Fitting a minibinder to the cysteine site of YtxJ

A lone cysteine sits in a loop of YtxJ, the bacillithiol system redox-active protein from Bacillales, just ahead of a helix that begins with a proline and a valine. Nearby loops add serines, histidines, a tryptophan and several charged side chains. This mixed surface is the target for a helical minibinder of 77 residues.

The target sequence is: MEAVNQLSTVEEWNAVHKLSEQKPVFVFKHSTRCPVSADAYDQYMSYLNKEPNAGVEYCLVLVVESRPVSNAIAETLSVKHESPQAILIKNGEAVWHTSHWRITKESLKENVK

The binder starts as: MSRREYERIGYDLADELGDLGMDDDFRSIFESYVEAKEGSEEARHGRNDLRRMLREIIRDYPNLRRIQRLARRLLRQ

Backbone model:
């Protein structure tokens, strides 16, 4: 299973945003208060357990606990906040994002490259 | 209830959930549903997601009377 980089500070977010200039960065926004997010989180963990793309930096943001990070991501990428939300970043830009029920291990496998 | 009234109740509930840190989560799910085209896959999934969230709110916050009332009104639709 690929290690998950939990982003708890804006500084950590800025680092992976810059890292996206060198390799794809994937961010999953998770809410610990939302059953829809819990389902998507289980899908994300299942995906990471089976066939993740080894070249991608996989990140997690707990949107309630780390609201400033969640806000910074939305502002920097110009992607409307949703929860749960999956965002793939290349060269500092969101190149794919989806949310809610659309986050499945199948959609992650298909799109996170 | 009318669509306009349904939406008003939903946004009132989102505001009430702000003190629990759940307003952004609920608003995201609620908007996904109410903005979806009637009869679409998005509307079906959005409704299921919304109803699940409403049931958990009702279960998890039994002493918050206004939240209970608003959530139950939405769930009855």
């Amino acid at each position: 299973m690929e290690a998950v980089n939990q982003l708890s500070t804006v500084e950590e977010w800025n680092a992976v945003h810059k890292l996206s200039e060198q390799k794809p960065v994937f961010v999953f926004k998770h809410s610990t208060r939302c059953p829809v997010s819990a389902d998507a989180y289980d899908q994300y963990m299942s995906y990471l357990n089976k066939e993740p793309n080894a070249g991608v930096e996989y990140c997690l943001v707990l949107v309630v606990e780390s609201r400033p990070v969640s806000n910074a991501i939305a502002e920097t990428l110009s992607v409307k906040h949703e929860s749960p939300q999956a965002i793939l970043i290349k060269n500092g830009e969101a190149v794919w994002h989806t949310s809610h029920w659309r986050i499945t291990k199948e959609s992650l496998k298909e799109n996170v490259k | 209830m009318s669509r306009r009234e349904y939406e008003r109740i939903g946004y009132d509930l989102a505001d009430e959930l702000g003190d629990l840190g759940m307003d952004d989560d609920f608003r995201s799910i609620f908007e996904s549903y109410v903005e979806a085209k009637e009869g679409s896959e998005e509307a079906r999934h959005g409704r299921n997601d919304l109803r699940r969230m409403l049931r958990e709110i009702i279960r998890d916050y039994p002493n918050l009377r206004r939240i209970q009332r608003l959530a139950r009104r939405l769930l009855r639709q």

None of these binders has been made or tested, so every structure and every effect on binding is a prediction. Each step makes one mutation in the working design, the best binder so far, and is judged against it.

What does D25T do in the binder's second helix? It is predicted to strengthen binding greatly. Asp25 hydrogen bonds to the target's Ser31 and Ser83 and rests against Cys34. Threonine gives up the Ser31 bond but nestles against Cys34, Val36 and Ser83, and its hydrogen bonds with Ser83 involve both backbone and side-chain atoms. A hydroxyl paired with a methyl group probably suits this partly nonpolar spot better than a charge does.

The whole binder also shifts. Its Met22 reaches the target's Cys34 and Pro35, and the backbone of its Asp19 bonds to the target's Arg33, while some contacts lapse, including a salt bridge from binder Glu42 to target Arg102. Thr25 enters the working design.

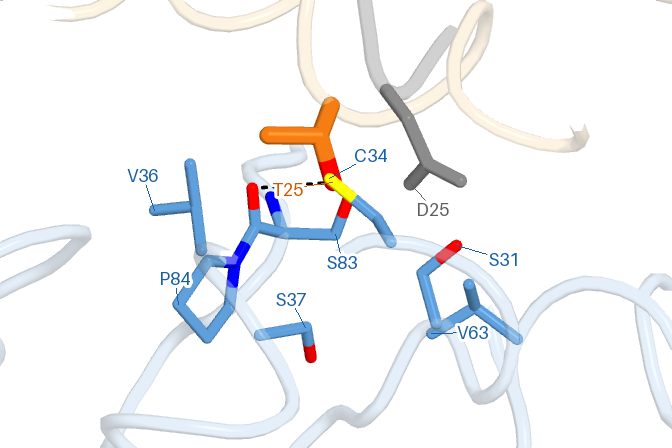
D25T, with the old side chain in gray, the new one in orange and target residues, including Cys34, Val36 and Ser83, in blue. Here and below, any dashes link polar atoms that lie close in one sampled model; the text goes by what most predictions agree on, which may be fewer bonds.

How does D60R fare in the third helix? This mutation is expected to hurt. The binder's Asp60 has no lasting contact with the target, whereas arginine reaches the target's Pro35, and binder Met53 picks up a contact with target Trp101. These gains do not explain the result, and they show that added contacts need not improve a design. Asp60 stays.

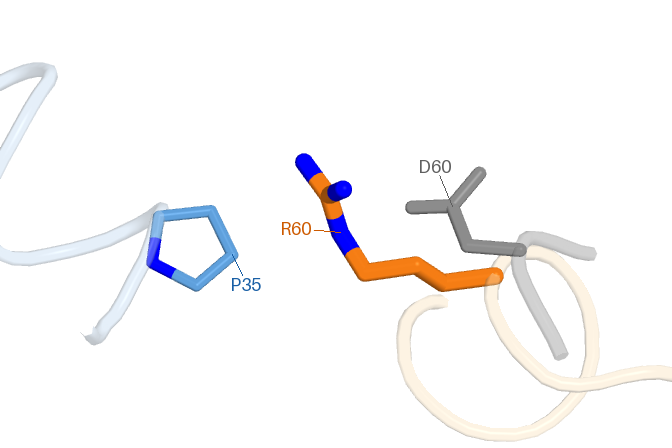
D60R beside the target's Pro35.

Back in the second helix, what comes of T25Y? Binding is predicted to weaken sharply. Threonine fits closely among the target's Cys34, Val36 and Ser83, but with tyrosine the binder can no longer be placed reliably. The likely reason is that an aromatic ring is too big for a space that accommodates aspartate or threonine. The working design keeps Thr25.

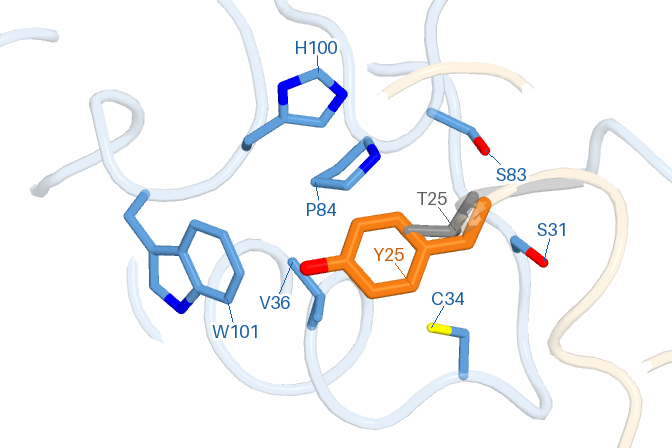
T25Y laid onto the earlier design's pose, among target residues including Cys34, Val36, Ser83 and Trp101.

What if E35D shortens an acidic side chain farther along that helix? The change is predicted to be tolerated, with no real gain or loss. Either acid forms a salt bridge with the target's Lys80, although the variant loses the bridge from binder Glu31 to the same lysine. A flexible lysine can presumably adjust to either length. With nothing gained, Glu35 remains.

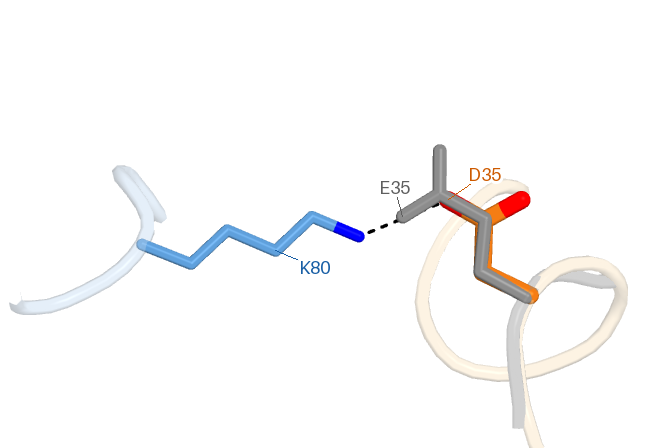
E35D with the target's Lys80.

What happens with G21K, in the loop between the binder's first two helices? It is predicted to be severely damaging. Gly21 only brushes the target's Ser31, Arg33 and Cys34, yet the lysine variant has no dependable bound arrangement. Glycine may allow a turn that other residues find difficult, or there may be no room for a long, positive side chain so near the target's Arg33. The glycine is retained.

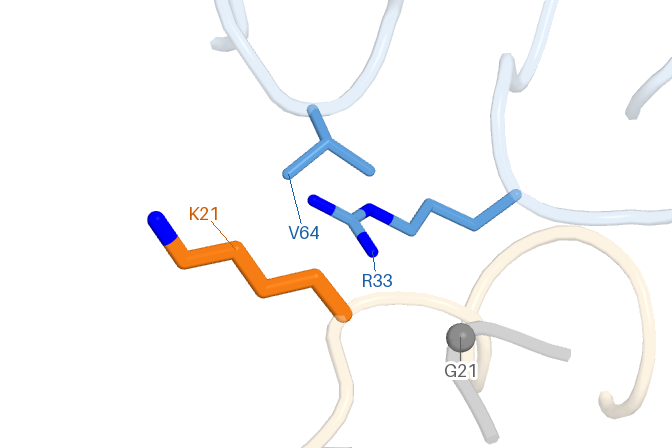
G21K with the target's Arg33 and Val64.

Does D24S, early in the second helix, make a difference? It is expected to hurt badly. The binder's Asp24 forms a salt bridge with the target's Arg67 and hydrogen bonds to its His81 and Ser83. With serine, the prediction fails to settle on a convincing complex. Serine can hydrogen bond too, but it probably lacks the reach and charge to hold these partners together. Asp24 keeps its place.

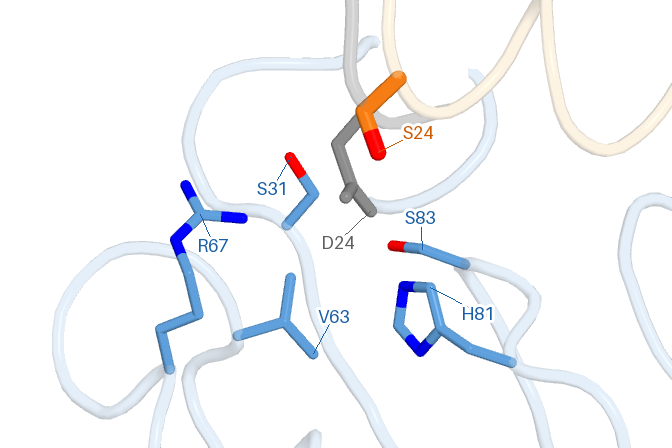
D24S among target residues including Arg67, His81 and Ser83.

And H45E, in the third helix? This step is predicted to strengthen binding by a wide margin. Histidine merely grazes the target's Arg102, while glutamate lies along it and forms a salt bridge. Elsewhere, binder Ser28 gains a hydrogen bond to target Glu82, and binder Met53 loses touch with target Val36. The simplest reading is that the arginine now has a well-placed partner of opposite charge. Glu45 is carried forward.

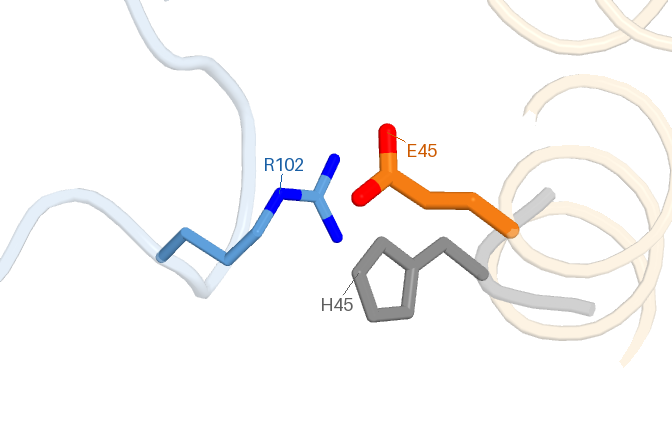
H45E next to the target's Arg102.

How does the second helix take S28H? The mutation is predicted to weaken binding drastically. The binder's Ser28 sits against the target's Glu82, hydrogen bonding to it and to the backbone of Ser83. Histidine leaves the binder without a trustworthy position on the target. A serine that bonds to the target's backbone must lie close to it, so a ring probably cannot fit. The working design is unchanged.

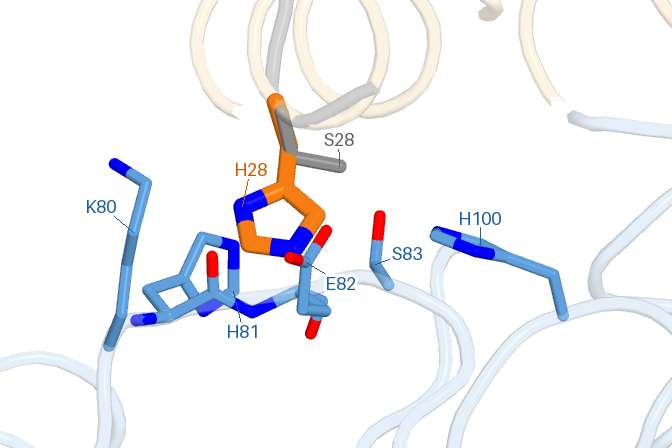
S28H laid onto the earlier design's pose, with target residues including Glu82, Ser83 and His100.

One helical turn along, what is the effect of S32N? It is predicted to be advantageous. The binder's Ser32 hydrogen bonds only to the target's Glu82, whereas asparagine bonds to both Glu82 and Lys80. An amide can donate to an acid while accepting from a lysine, which plausibly accounts for the gain. Binder Met53 also returns to target Val36, though the hydrogen bonds from binder Ser28 to target Glu82 and from binder Asp49 to target His100 disappear. Asn32 joins the working design.

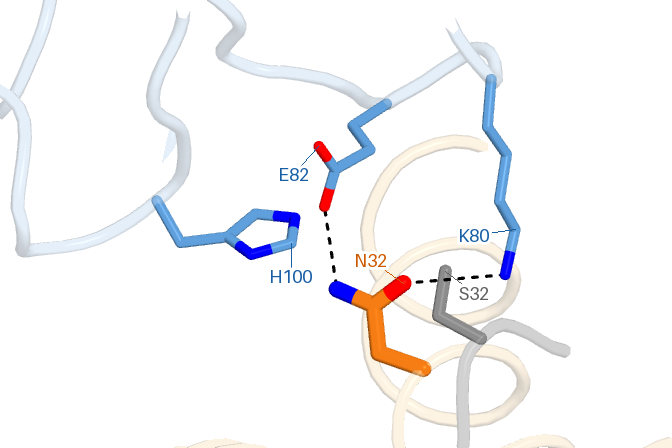
S32N with the target's Lys80, Glu82 and His100.

What does L20I change in the first helix? It is expected neither to help nor to hurt. Leucine and isoleucine both make only glancing contact with the target's Arg33. They match in size and are both nonpolar, so they probably do the same job in the binder. Leu20 is left in place.

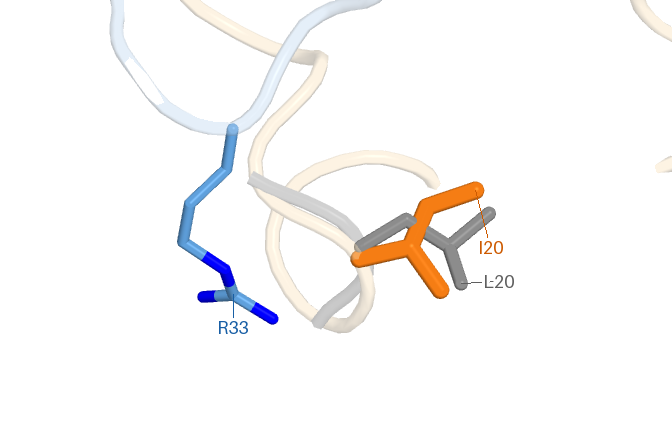
L20I near the target's Arg33.

Where does S28Q lead in the second helix? It is predicted to be highly damaging. Glutamine lies against the target's His81 and Glu82 but loses serine's hydrogen bonds to His100 and the Ser83 backbone. Its neighbors suffer too: binder Asp24 no longer rests against target His81, and the backbone of binder Thr25 loses its bond to target Ser83. Together with the histidine result, this suggests that a larger residue here pries open a closely fitted stretch of the interface. Ser28 stays.

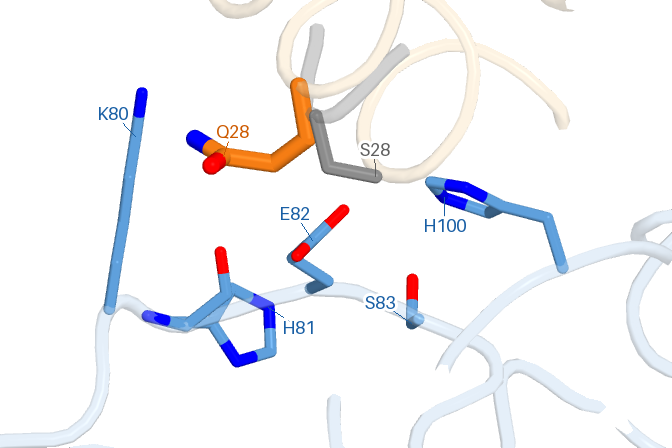
S28Q among target residues including His81, Glu82, Ser83 and His100.

What follows from E31P, also in the second helix? Binding is predicted to weaken. The binder's Glu31 by now only skims the target's Lys80, and proline makes no consistent contact. Binder Glu35 loses its salt bridge to that lysine and binder Asp24 loses its close fit against target His81, although binder Asp49 regains its bond to target His100. Removing a negative charge near the lysine may be the cost, and proline may also distort the helix. The mutation is dropped.

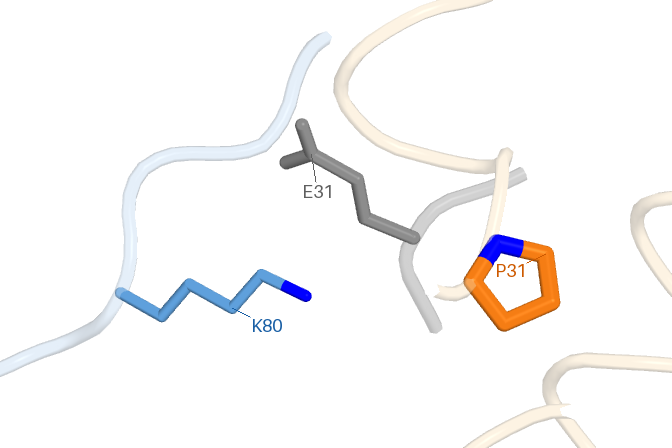
E31P with the target's Lys80.

In the third helix, does R52K matter? The swap is predicted to be tolerated, leaving binding about the same. Arginine and lysine both lean on the target's Trp101. Each offers the ring a long hydrocarbon stem and a positive tip, which may be all this contact needs. The working design holds on to Arg52.

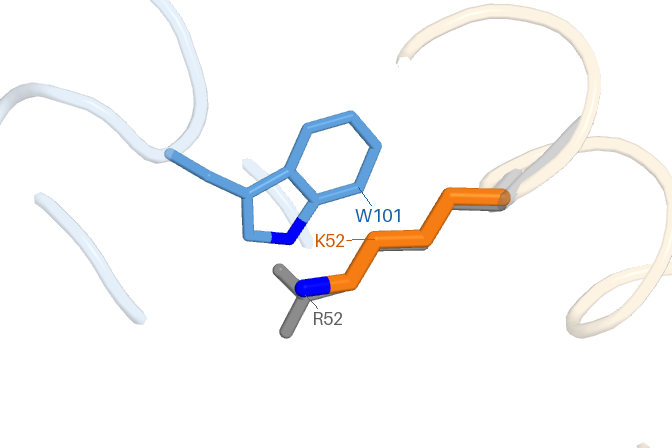
R52K beside the target's Trp101.

How does L20E play out in the first helix? It is expected to hurt a great deal. Glutamate, like leucine, hardly meets the target's Arg33, and the contact that disappears is elsewhere, between binder Met53 and target Val36. Since isoleucine is tolerated here, a reasonable inference is that a nonpolar side chain helps hold the binder's own helices together and a charge unsettles them. Leu20 remains.

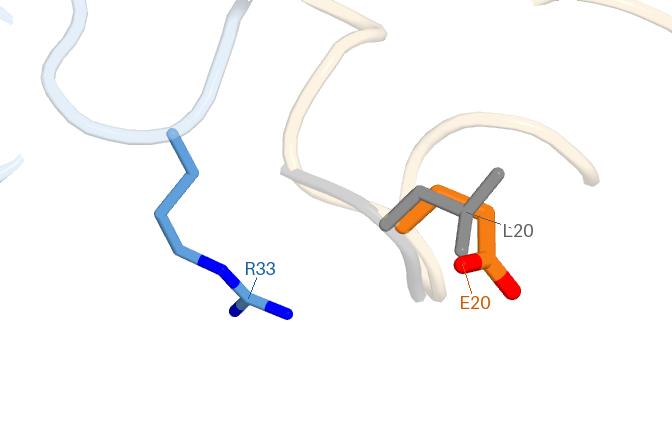
L20E near the target's Arg33.

What about D19E, next door? It is predicted to be neutral for binding. Aspartate and glutamate make the same hydrogen bond to the target's Arg33 through the binder's backbone, which probably explains why side-chain length counts for little. Asp19 is kept.

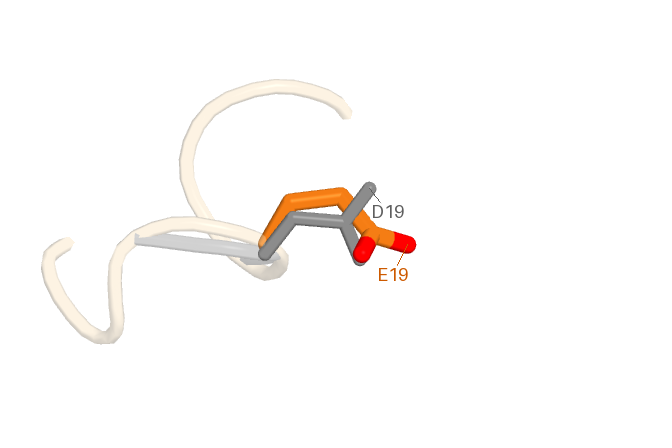
D19E, with no target residue close enough to be drawn.

What does E31I bring to the second helix? It is predicted to weaken binding. Isoleucine has the same faint contact with the target's Lys80 as glutamate, so the contacts alone do not explain the drop. Both isoleucine and proline remove a negative charge, which hints that binder Glu31 contributes through a looser attraction to the lysine. The glutamate stays.

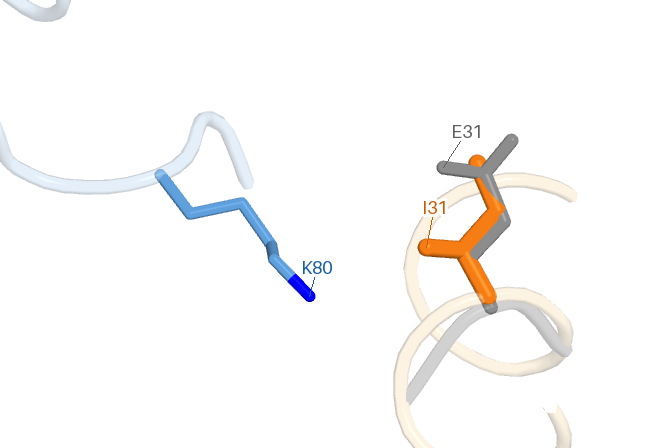
E31I with the target's Lys80.

The best design overall carries D25T/S32N/H45E. It is predicted to bind far more strongly than the starting binder, and its interface is modelled with confidence.

Its sequence is: MSRREYERIGYDLADELGDLGMDDTFRSIFENYVEAKEGSEEAREGRNDLRRMLREIIRDYPNLRRIQRLARRLLRQ

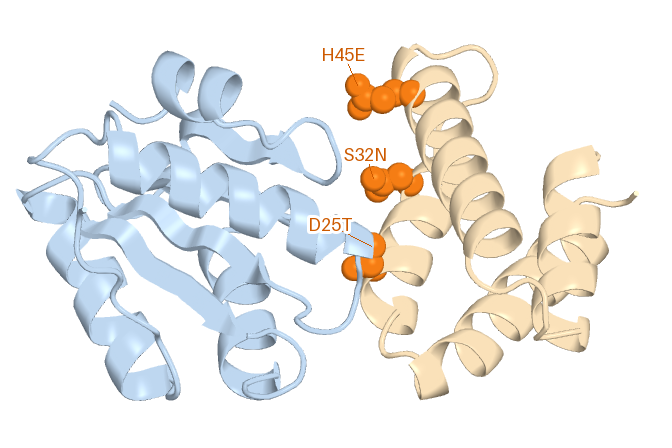
The whole final complex, with the target in pale blue, the binder in pale orange and the side chains changed by D25T/S32N/H45E as orange spheres.

The predictions favor a binder whose second helix fits closely against the target's loop from Lys80 to Ser83. At its center, binder Asp24 supplies a negative charge for target Arg67, binder Thr25 offers a compact, partly nonpolar side chain to target Cys34, Val36 and Ser83, and binder Ser28 brings a small hydroxyl up to the Ser83 backbone and His100. Farther out, the favored choices are an amide at binder position 32 to span the target's Lys80 and Glu82, acids at positions 31 and 35 near that lysine, and a glutamate at position 45 for the target's Arg102.

Around these, in the modelled complex, the binder's Met22 and Met53 cover the target's stretch from Cys34 to Val36, while the binder's Ile29, Asp49 and Arg52 gather at the target's Trp101. Of this group only position 52 is varied, and lysine serves about as well there.

The predictions argue against bulky side chains at binder positions 25 and 28, loss of the acid at 24 or 31, and arginine at 60. They also favor keeping glycine at 21 and a nonpolar residue at 20, even though both have very little contact with the target.